# Nanobody substitutions against the Rv0623-like transcription factor from Shimia

Target sequence: MTVDELLKQARNLSEEIKGTEGQERYDLHQKLHRAIENIRLQGGHVPAYLRDLDLDLVDEEVEDVFDNMPV

Starting nanobody, numbered sequentially along the chain: QVKLEESGGGSVQTGGSLRLTCAASGRTSSIYLVGWFRQAPGKEREFVSGIIVEYNATGYADSVKGRFTISRDNAKNTVDLQMNSLKPEDTAIYYCAAMLQFAPGVAESLFDYWGQGTQVTVSS

Computed backbone of the complex, before any changes:
């Protein structure tokens, strides 16, 4: 996919993520994260709002993972 | 298939340090998270520390925060646990474990592979 196509995909995913929870939210975030990585690998620019959303969702995932560990 | 082998266990005095290493082999590209657990005699196994491979993001049990540091060496396929300021209550068998896939909303998160464990003994 081109950088422009990846950007369109990432923008659409950023909207779809709103109001989601659990597995749906995780699956959508994985797609968004991969799109952002692919933009960077092709030398494209990731808009700040998409980068910040990705970072927020990573933090959310990390908290979910470690808060549910035994003890 | 993934294999995990722990090393670095031993005996130290209170205040001492040890470094544990978890060496992973096999299909290591499928690993989502590597964790350290410990089990003291007569107690249930408890989480100590973990690292999410993709994000290089770390987490710690409250009892070890500030004293233990988890790190990953991508080139060697190893995950290390640096244990400083050791206390007698840190005495346990330490296990390395790998989680292949995180699935929120599932009844339980399961670690798919476990090492055999390495003994850490902290004397007064």
């Amino acid at each position: 996919m081109t950088v422009d196509e990846l950007l369109k995909q990432a923008r659409n995913l950023s909207e779809e993520i709103k109001g989601t929870e659990g597995q749906e939210r995780y699956d959508l975030h994985q797609k968004l994260h991969r799109a952002i990585e692919n933009i960077r690998l092709q030398g494209g620019h990731v808009p700040a709002y998409l980068r910040d959303l990705d970072l927020d969702l990573v933090d959310e995932e990390v908290e979910d993972v470690f808060d549910n560990m035994p003890v | 298939q993934v294999k995990l082998e722990e090393s670095g266990g031993g005996s130290v005095q209170t205040g001492g340090s040890l470094r544990l290493t978890c060496a992973a082999s096999g299909r290591t590209s499928s690993i989502y998270l590597v964790g350290w657990f410990r089990q003291a005699p007569g107690k249930e196994r408890e989480f100590v520390s973990g690292i999410i491979v993709e994000y290089n993001a770390t987490g710690y049990a409250d009892s070890v925060k500030g004293r233990f540091t988890i790190s990953r060496d991508n080139a060697k396929n190893t995950v290390d646990l640096q244990m400083n300021s050791l206390k007698p209550e840190d005495t346990a068998i330490y296990y390395c474990a790998a989680m292949l896939q995180f699935a929120p909303g599932v009844a339980e998160s399961l670690f798919d592979y476990w090492g055999q464990g390495t003994q850490v003994t902290v004397s007064s």

All structures and binding outcomes here are computer predictions rather than measurements.

## Mutant 1: Phe55, Leu59, Thr103

Phenylalanine in place of the binder's Tyr55, leucine in place of Gly59 and threonine in place of Ala103: predicted binding deteriorates sharply versus the starting design, our initial reference.

In CDR2, Tyr55 hydrogen-bonds to target Gln30 and Glu61 and rests against His33 and Val58. Binder Gly59 and Ala103 only graze the target. The mutant cannot be placed reliably, so its contacts cannot tell us which substitution hurts.

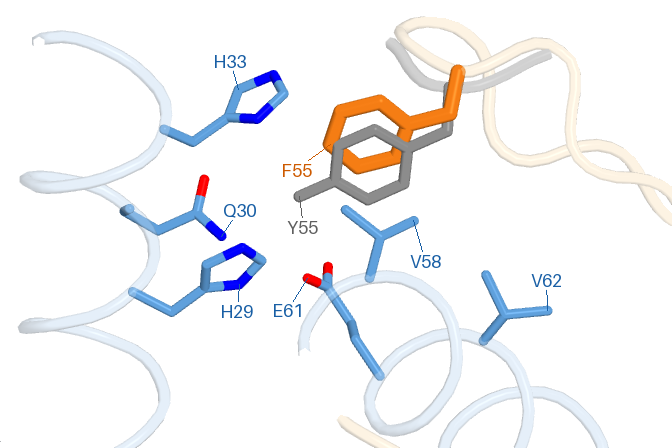
Phenylalanine (orange) in place of Tyr55 (gray), overlaid on the reference pose near target Gln30, His33 and Glu61 (blue). Throughout, dashed lines are the polar contacts of just the one model drawn; some don't hold up in repeat predictions, and the text doesn't count them.

## Mutant 2: Tyr33, Ser58

With tyrosine in place of Leu33 and serine in place of Thr58, modelled binding comes out far weaker than for the reference.

Leu33, in CDR1, lies against target Phe66 and Met69, while binder Thr58 just brushes that phenylalanine. No dependable complex emerges. A larger, hydroxyl-bearing ring may fit this hydrophobic patch poorly.

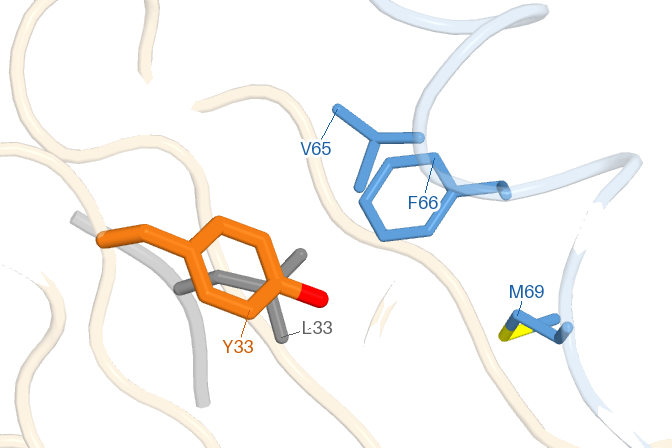
Tyrosine in place of Leu33, near target Val65, Phe66 and Met69.

## Mutant 3: Phe32, Asn50, Thr55

Carrying phenylalanine in place of Tyr32, asparagine in place of Gly50 and threonine in place of Tyr55, the binder is expected to underperform the reference badly.

Both tyrosines hydrogen-bond to target Glu61. The new binding geometry is uncertain, but Phe32 lacks the necessary hydroxyl, Thr55 has no ring, and Asn50 adds a polar group near target Phe66. Any of these could contribute.

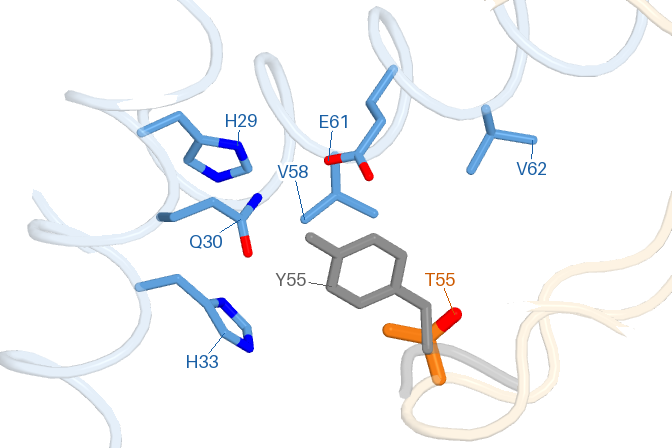
Threonine in place of Tyr55, overlaid on the reference pose near target His33, Val58 and Glu61.

## Mutant 4: Val32, Arg55, Leu102

Valine in place of Tyr32, arginine in place of Tyr55 and leucine in place of Phe102: computed binding falls far below the reference.

Each CDR loses an aromatic ring, including the one in CDR3 that covers target Tyr26, Glu61, Asp64 and Val65. Lost packing is a plausible cause, though there is no trustworthy structure to check.

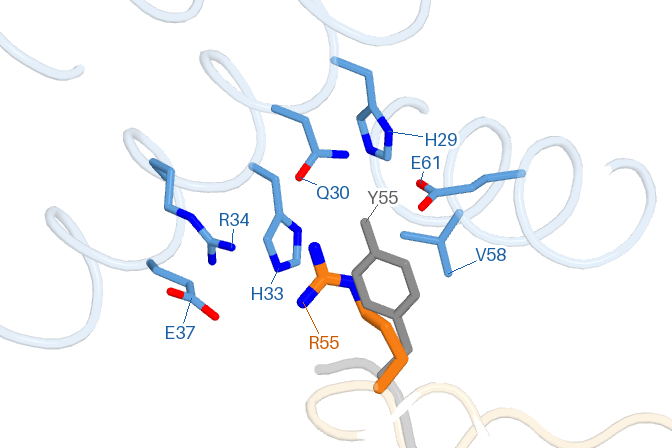
Arginine in place of Tyr55, overlaid on the reference pose near target His33, Arg34 and Glu37.

## Mutant 5: Phe55, Gly58

With phenylalanine in place of Tyr55 and glycine in place of Thr58, predicted binding comes out stronger than for the reference. Both substitutions carry forward into the new reference.

Phe55 gives up the tyrosine's hydrogen bonds, but the binder shifts and the ring nestles among target Tyr26, His29, Gln30, His33, Val58 and Glu61. Binder Tyr32 and Ile52 trade packing on target Val65 for Glu61, and Tyr32 also reaches target Tyr26. Framework Phe37 leaves target Pro70.

Flexible Gly58 may let CDR2 settle differently. Phe55 also appears in mutant 1, so the accompanying substitutions evidently matter.

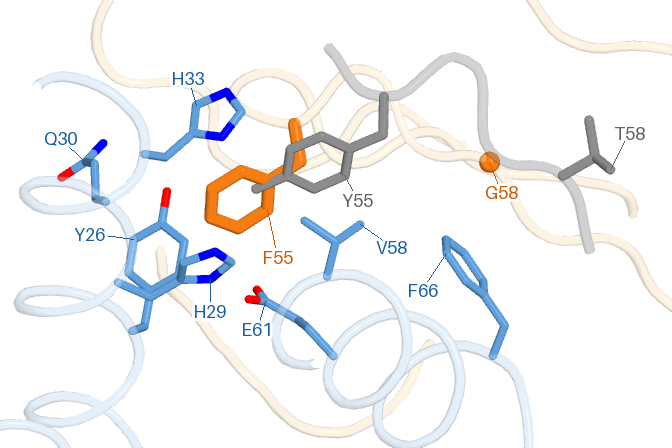
Phenylalanine in place of Tyr55 and glycine in place of Thr58, with target Tyr26, His29, His33 and Phe66.

## Mutant 6: Thr32, Met33, Gly54

As long as it has threonine in place of Tyr32, methionine in place of Leu33 and glycine in place of Glu54, the binder is predicted to trail the reference by a wide margin.

Thr32 still touches target Tyr26 but loses the hydrogen bond to Glu61. Gly54 gives up the reference's hydrogen bond to target Gln30 and salt bridge with Arg34. Met33 keeps target Phe66 and adds Val65, apparently too little to compensate.

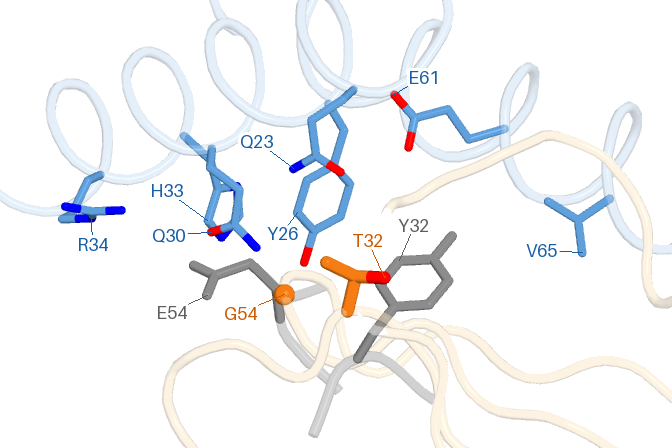
Glycine in place of Glu54 and threonine in place of Tyr32, near target Tyr26, Gln30, Arg34 and Glu61.

## Mutant 7: Trp32, Leu55, Val57

Tryptophan in place of Tyr32, leucine in place of Phe55 and valine in place of Ala57: modelled binding deteriorates greatly versus the reference.

Leu55 no longer reaches target Tyr26, Gln30 or Glu61. Binder Trp32 and Ile52 also lose their hold on that glutamate. Thinner contact around it probably outweighs Val57's firmer packing against target Val62.

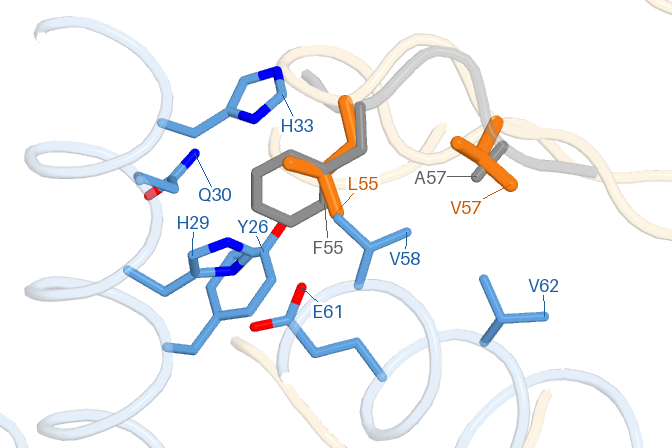
Leucine in place of Phe55 and valine in place of Ala57, near target His29, His33, Val58 and Val62.

## Mutant 8: Tyr51, Arg52, Thr103

With tyrosine in place of Ile51, arginine in place of Ile52 and threonine in place of Ala103, computed binding comes out much weaker than for the reference.

Ile52 sits against target Glu61, Val62 and Phe66, whereas the other two positions make only glancing contact. Arginine may be too long and charged for this largely hydrophobic spot, although the mutant's placement is unresolved.

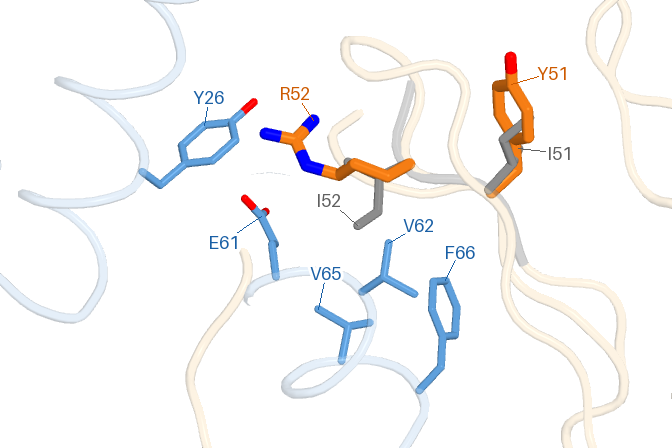
Arginine in place of Ile52 and tyrosine in place of Ile51, overlaid on the reference pose near target Glu61, Val62 and Phe66.

## Mutant 9: Leu52, Tyr102, Lys104

Given leucine in place of Ile52, tyrosine in place of Phe102 and lysine in place of Pro104, the binder is expected to outbind the reference. This mutant becomes the reference, with all three retained.

The contacts do not explain the gain. Leu52 meets the same target residues as isoleucine, and Tyr102 still lies on target Gly22, Gln23, Tyr26 and Glu61. Lys104 brings a complementary charge near target Asp64 but hardly touches it. Binder Tyr32 loses packing against target Glu61 while keeping its hydrogen bond.

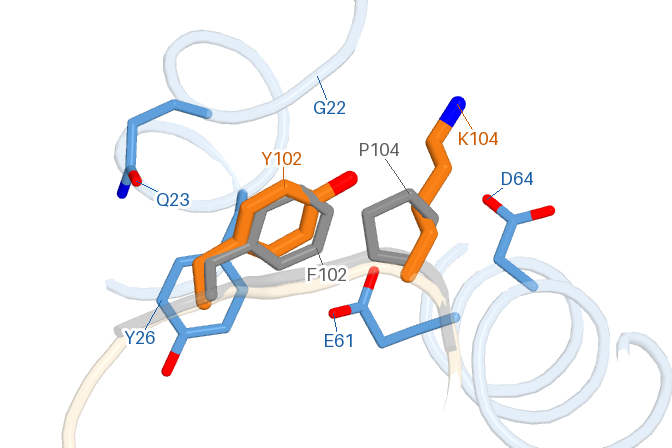
Tyrosine in place of Phe102 and lysine in place of Pro104, near target Gln23, Tyr26 and Asp64.

## Mutant 10: Ala52, Val58

Alanine in place of Leu52 and valine in place of Gly58: predicted binding drops steeply versus the reference.

Alanine loses leucine's packing on target Val62 and Phe66, probably because it is too short, and the new valine adds no firm contact. Nearby, binder Glu54 loses its bonds to target Gln30 and Arg34, suggesting a wider disturbance of CDR2.

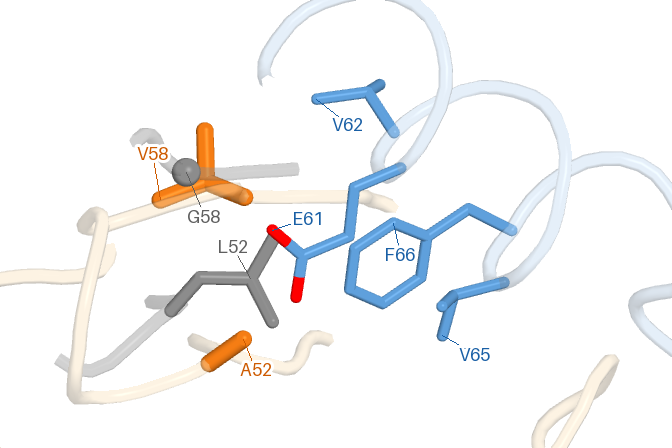
Alanine in place of Leu52 and valine in place of Gly58, near target Glu61, Val62 and Phe66.

## Mutant 11: Trp32, Pro52

With tryptophan in place of Tyr32 and proline in place of Leu52, modelled binding comes out far weaker than for the reference.

The pair removes the hydroxyl that bonds to target Glu61 and the leucine that covers target Val62 and Phe66. Proline might also distort the CDR2 backbone, but the complex is too uncertain to show this.

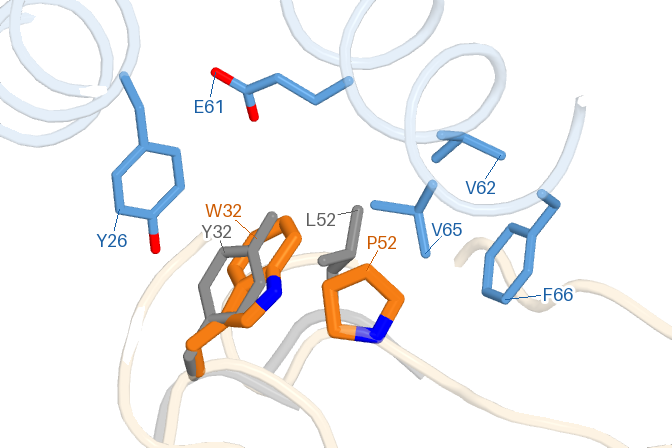
Tryptophan in place of Tyr32 and proline in place of Leu52, near target Tyr26, Glu61 and Phe66.

## Mutant 12: Trp32, Arg54

As long as tryptophan in place of Tyr32 and arginine in place of Glu54 are included, the binder is predicted to underperform the reference heavily.

Trp32 hydrogen-bonds to target Tyr26 instead of Glu61. Arg54 still touches target Gln30 but loses the hydrogen bond and the salt bridge, and target Arg34 may repel it. New CDR3 hydrogen bonds to target Asp64 apparently cannot make up the difference.

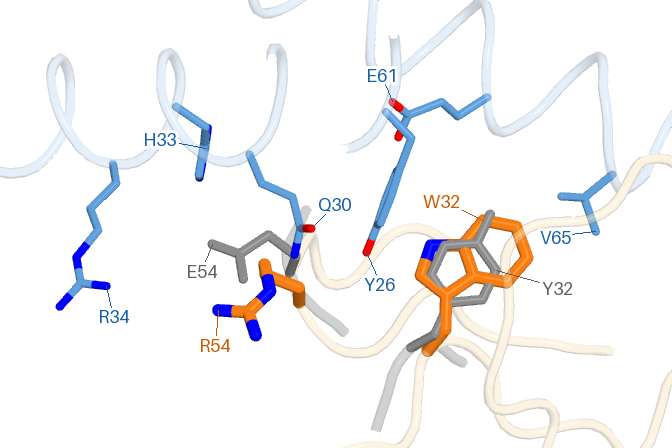
Arginine in place of Glu54 and tryptophan in place of Tyr32, near target Tyr26, Gln30, Arg34 and Glu61.

## Mutant 13: Pro54, Ala55, Phe102

Proline in place of Glu54, alanine in place of Phe55 and phenylalanine in place of Tyr102: computed binding deteriorates severely versus the reference.

Of the broad surface that Phe55 covers, alanine reaches only target Val58. Pro54 loses the glutamate's polar bonds, and Phe102 slips off target Glu61. The missing ring at 55 is a likely cause, though it is not tested alone.

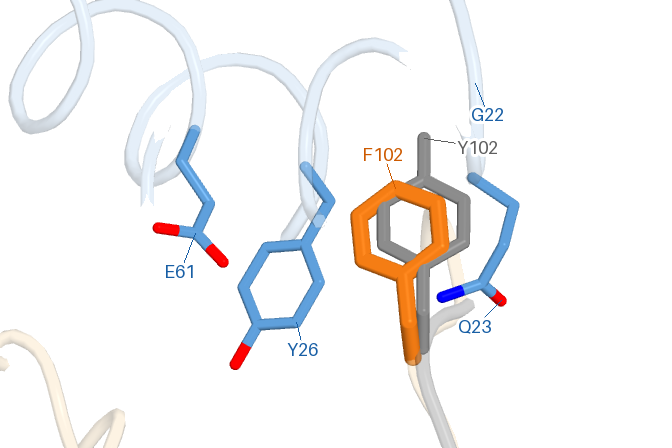
Phenylalanine in place of Tyr102, near target Gly22, Gln23, Tyr26 and Glu61.

## Mutant 14: Asp102, Ile106

With aspartate in place of Tyr102 and isoleucine in place of Val106, predicted binding comes out weaker than for the reference.

Neither new CDR3 residue keeps a consistent contact, whereas Tyr102 covers the patch around target Tyr26 and Val106 meets target Phe66. A small acid seems a poor match beside target Glu61. The binder shifts, bringing Tyr32 and Leu52 onto target Val65 and Lys104 onto target Tyr26, which may cushion the loss.

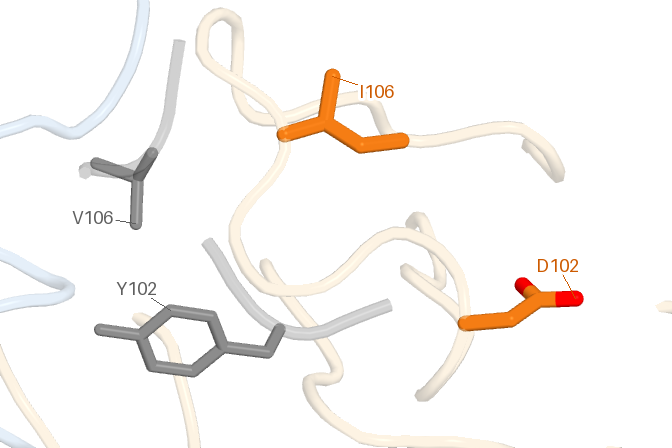
Aspartate in place of Tyr102 and isoleucine in place of Val106, with the reference overlaid on the new pose and no target residue close enough to draw.

## Mutant 15: Ile52, Ala54

Carrying isoleucine in place of Leu52 and alanine in place of Glu54, the binder is expected to track the reference closely. Neither substitution is carried forward.

Ile52 keeps leucine's contacts and adds target Val65. Ala54 touches target Gln30 without a hydrogen bond or salt bridge. Those bonds therefore look dispensable, unless isoleucine offsets their loss, and they may not explain the drops in mutants 6, 10, 12 and 13.

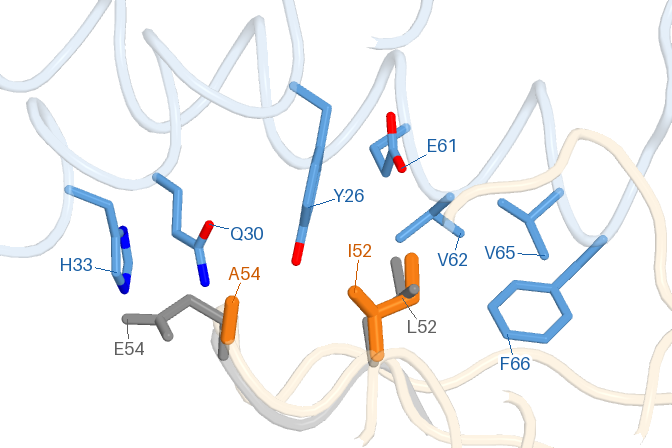
Isoleucine in place of Leu52 and alanine in place of Glu54, near target Gln30, Val62, Val65 and Phe66.

## Mutant 16: Thr52, Pro105

Threonine in place of Leu52 and proline in place of Gly105: modelled binding falls far short of the reference.

The smaller, polar Thr52 loses target Val62 and Phe66, and binder Val106 also leaves that phenylalanine. Pro105 rests on target Asn68 and binder Lys104 gains a salt bridge with target Asp64, but the lost hydrophobic packing seems to matter more.

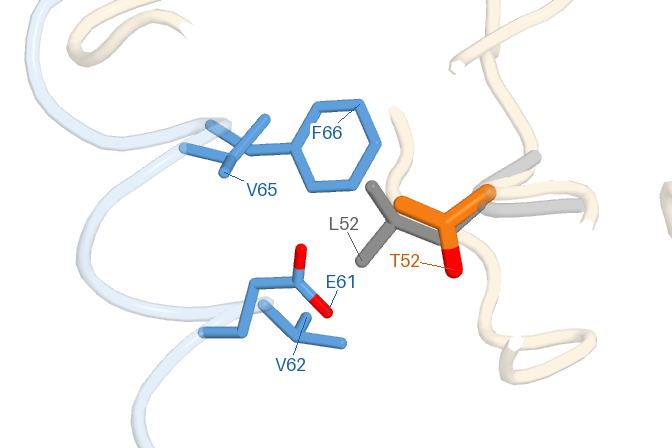
Threonine in place of Leu52, near target Glu61, Val62 and Phe66.

## Mutant 17: Phe33, Ala58, Pro106

With phenylalanine in place of Leu33, alanine in place of Gly58 and proline in place of Val106, computed binding comes out much weaker than for the reference.

Leu33 and Val106 both lean on target Phe66. A bigger ring could crowd it, while alanine and proline restrict their loops. Without a credible docked arrangement, these remain guesses.

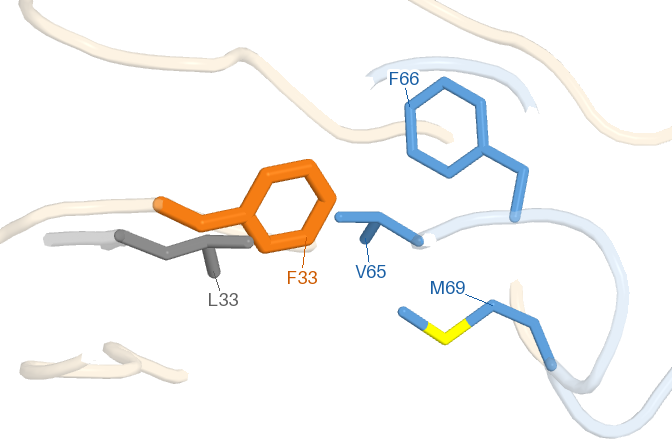
Phenylalanine in place of Leu33, near target Val65, Phe66 and Met69.

## Mutant 18: Trp33, Tyr107

Given tryptophan in place of Leu33 and tyrosine in place of Ala107, the binder is predicted to lag far behind the reference.

Trp33 keeps target Phe66 and adds Val65. Tyr107, where alanine makes no lasting contact, reaches target Pro70 and hydrogen-bonds to the Asn68 backbone. However, binder Leu52 loses target Val62 and Phe66, so the added bulk may displace more valuable packing.

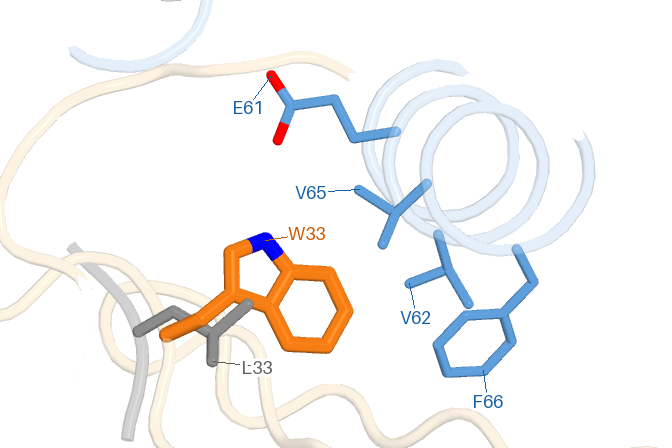
Tryptophan in place of Leu33, near target Val62, Val65 and Phe66.

## Mutant 19: Tyr55, Trp59, Val105

Tyrosine in place of Phe55, tryptophan in place of Gly59 and valine in place of Gly105: predicted binding deteriorates sharply versus the reference.

A hydroxyl returns to the ring beside target His29 and His33, and side chains replace glycines that skim the target around Val65 and Phe66. Crowding is plausible, but no reliable pose is available to confirm it.

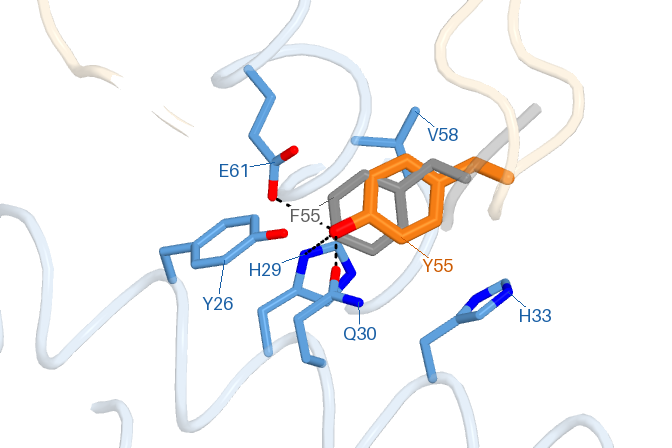
Tyrosine in place of Phe55, near target His29, Gln30, His33 and Glu61.

## The resulting design and what the target favors

The best design is mutant 9, predicted to bind far better than the start. It carries Leu52, Phe55, Gly58, Tyr102 and Lys104.

Final sequence: QVKLEESGGGSVQTGGSLRLTCAASGRTSSIYLVGWFRQAPGKEREFVSGILVEFNAGGYADSVKGRFTISRDNAKNTVDLQMNSLKPEDTAIYYCAAMLQYAKGVAESLFDYWGQGTQVTVSS

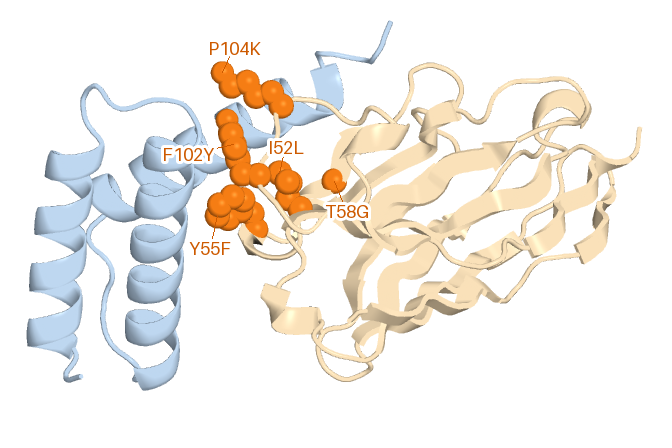
The final complex, with the target pale blue, the binder pale orange and side chains that differ from the start as orange spheres.

The predictions favor aromatic rings against the target's helices. Binder Phe55 spans the surface around target His29, His33 and Val58, while tyrosine or phenylalanine at 102 covers target Gly22, Gln23 and Tyr26. Binder Tyr32 combines packing on that tyrosine with a hydrogen bond to target Glu61.

Around target Phe66, they favor medium-sized aliphatic side chains: leucine or isoleucine at binder position 52, with Leu33 and Val106 alongside framework Phe47. Position 54 accepts glutamate, or alanine when paired with Ile52. Gly58 and Lys104 accompany predicted gains despite little direct contact.

The predictions argue against small, polar or proline residues at 52, aromatic bulk at 33, replacing Tyr32, and removing the rings at 55 or 102. Extra bonds to target Asp64 or Asn68 do not appear to repay lost central packing. Since every mutant combines substitutions, each of these preferences is an inference from the overall pattern.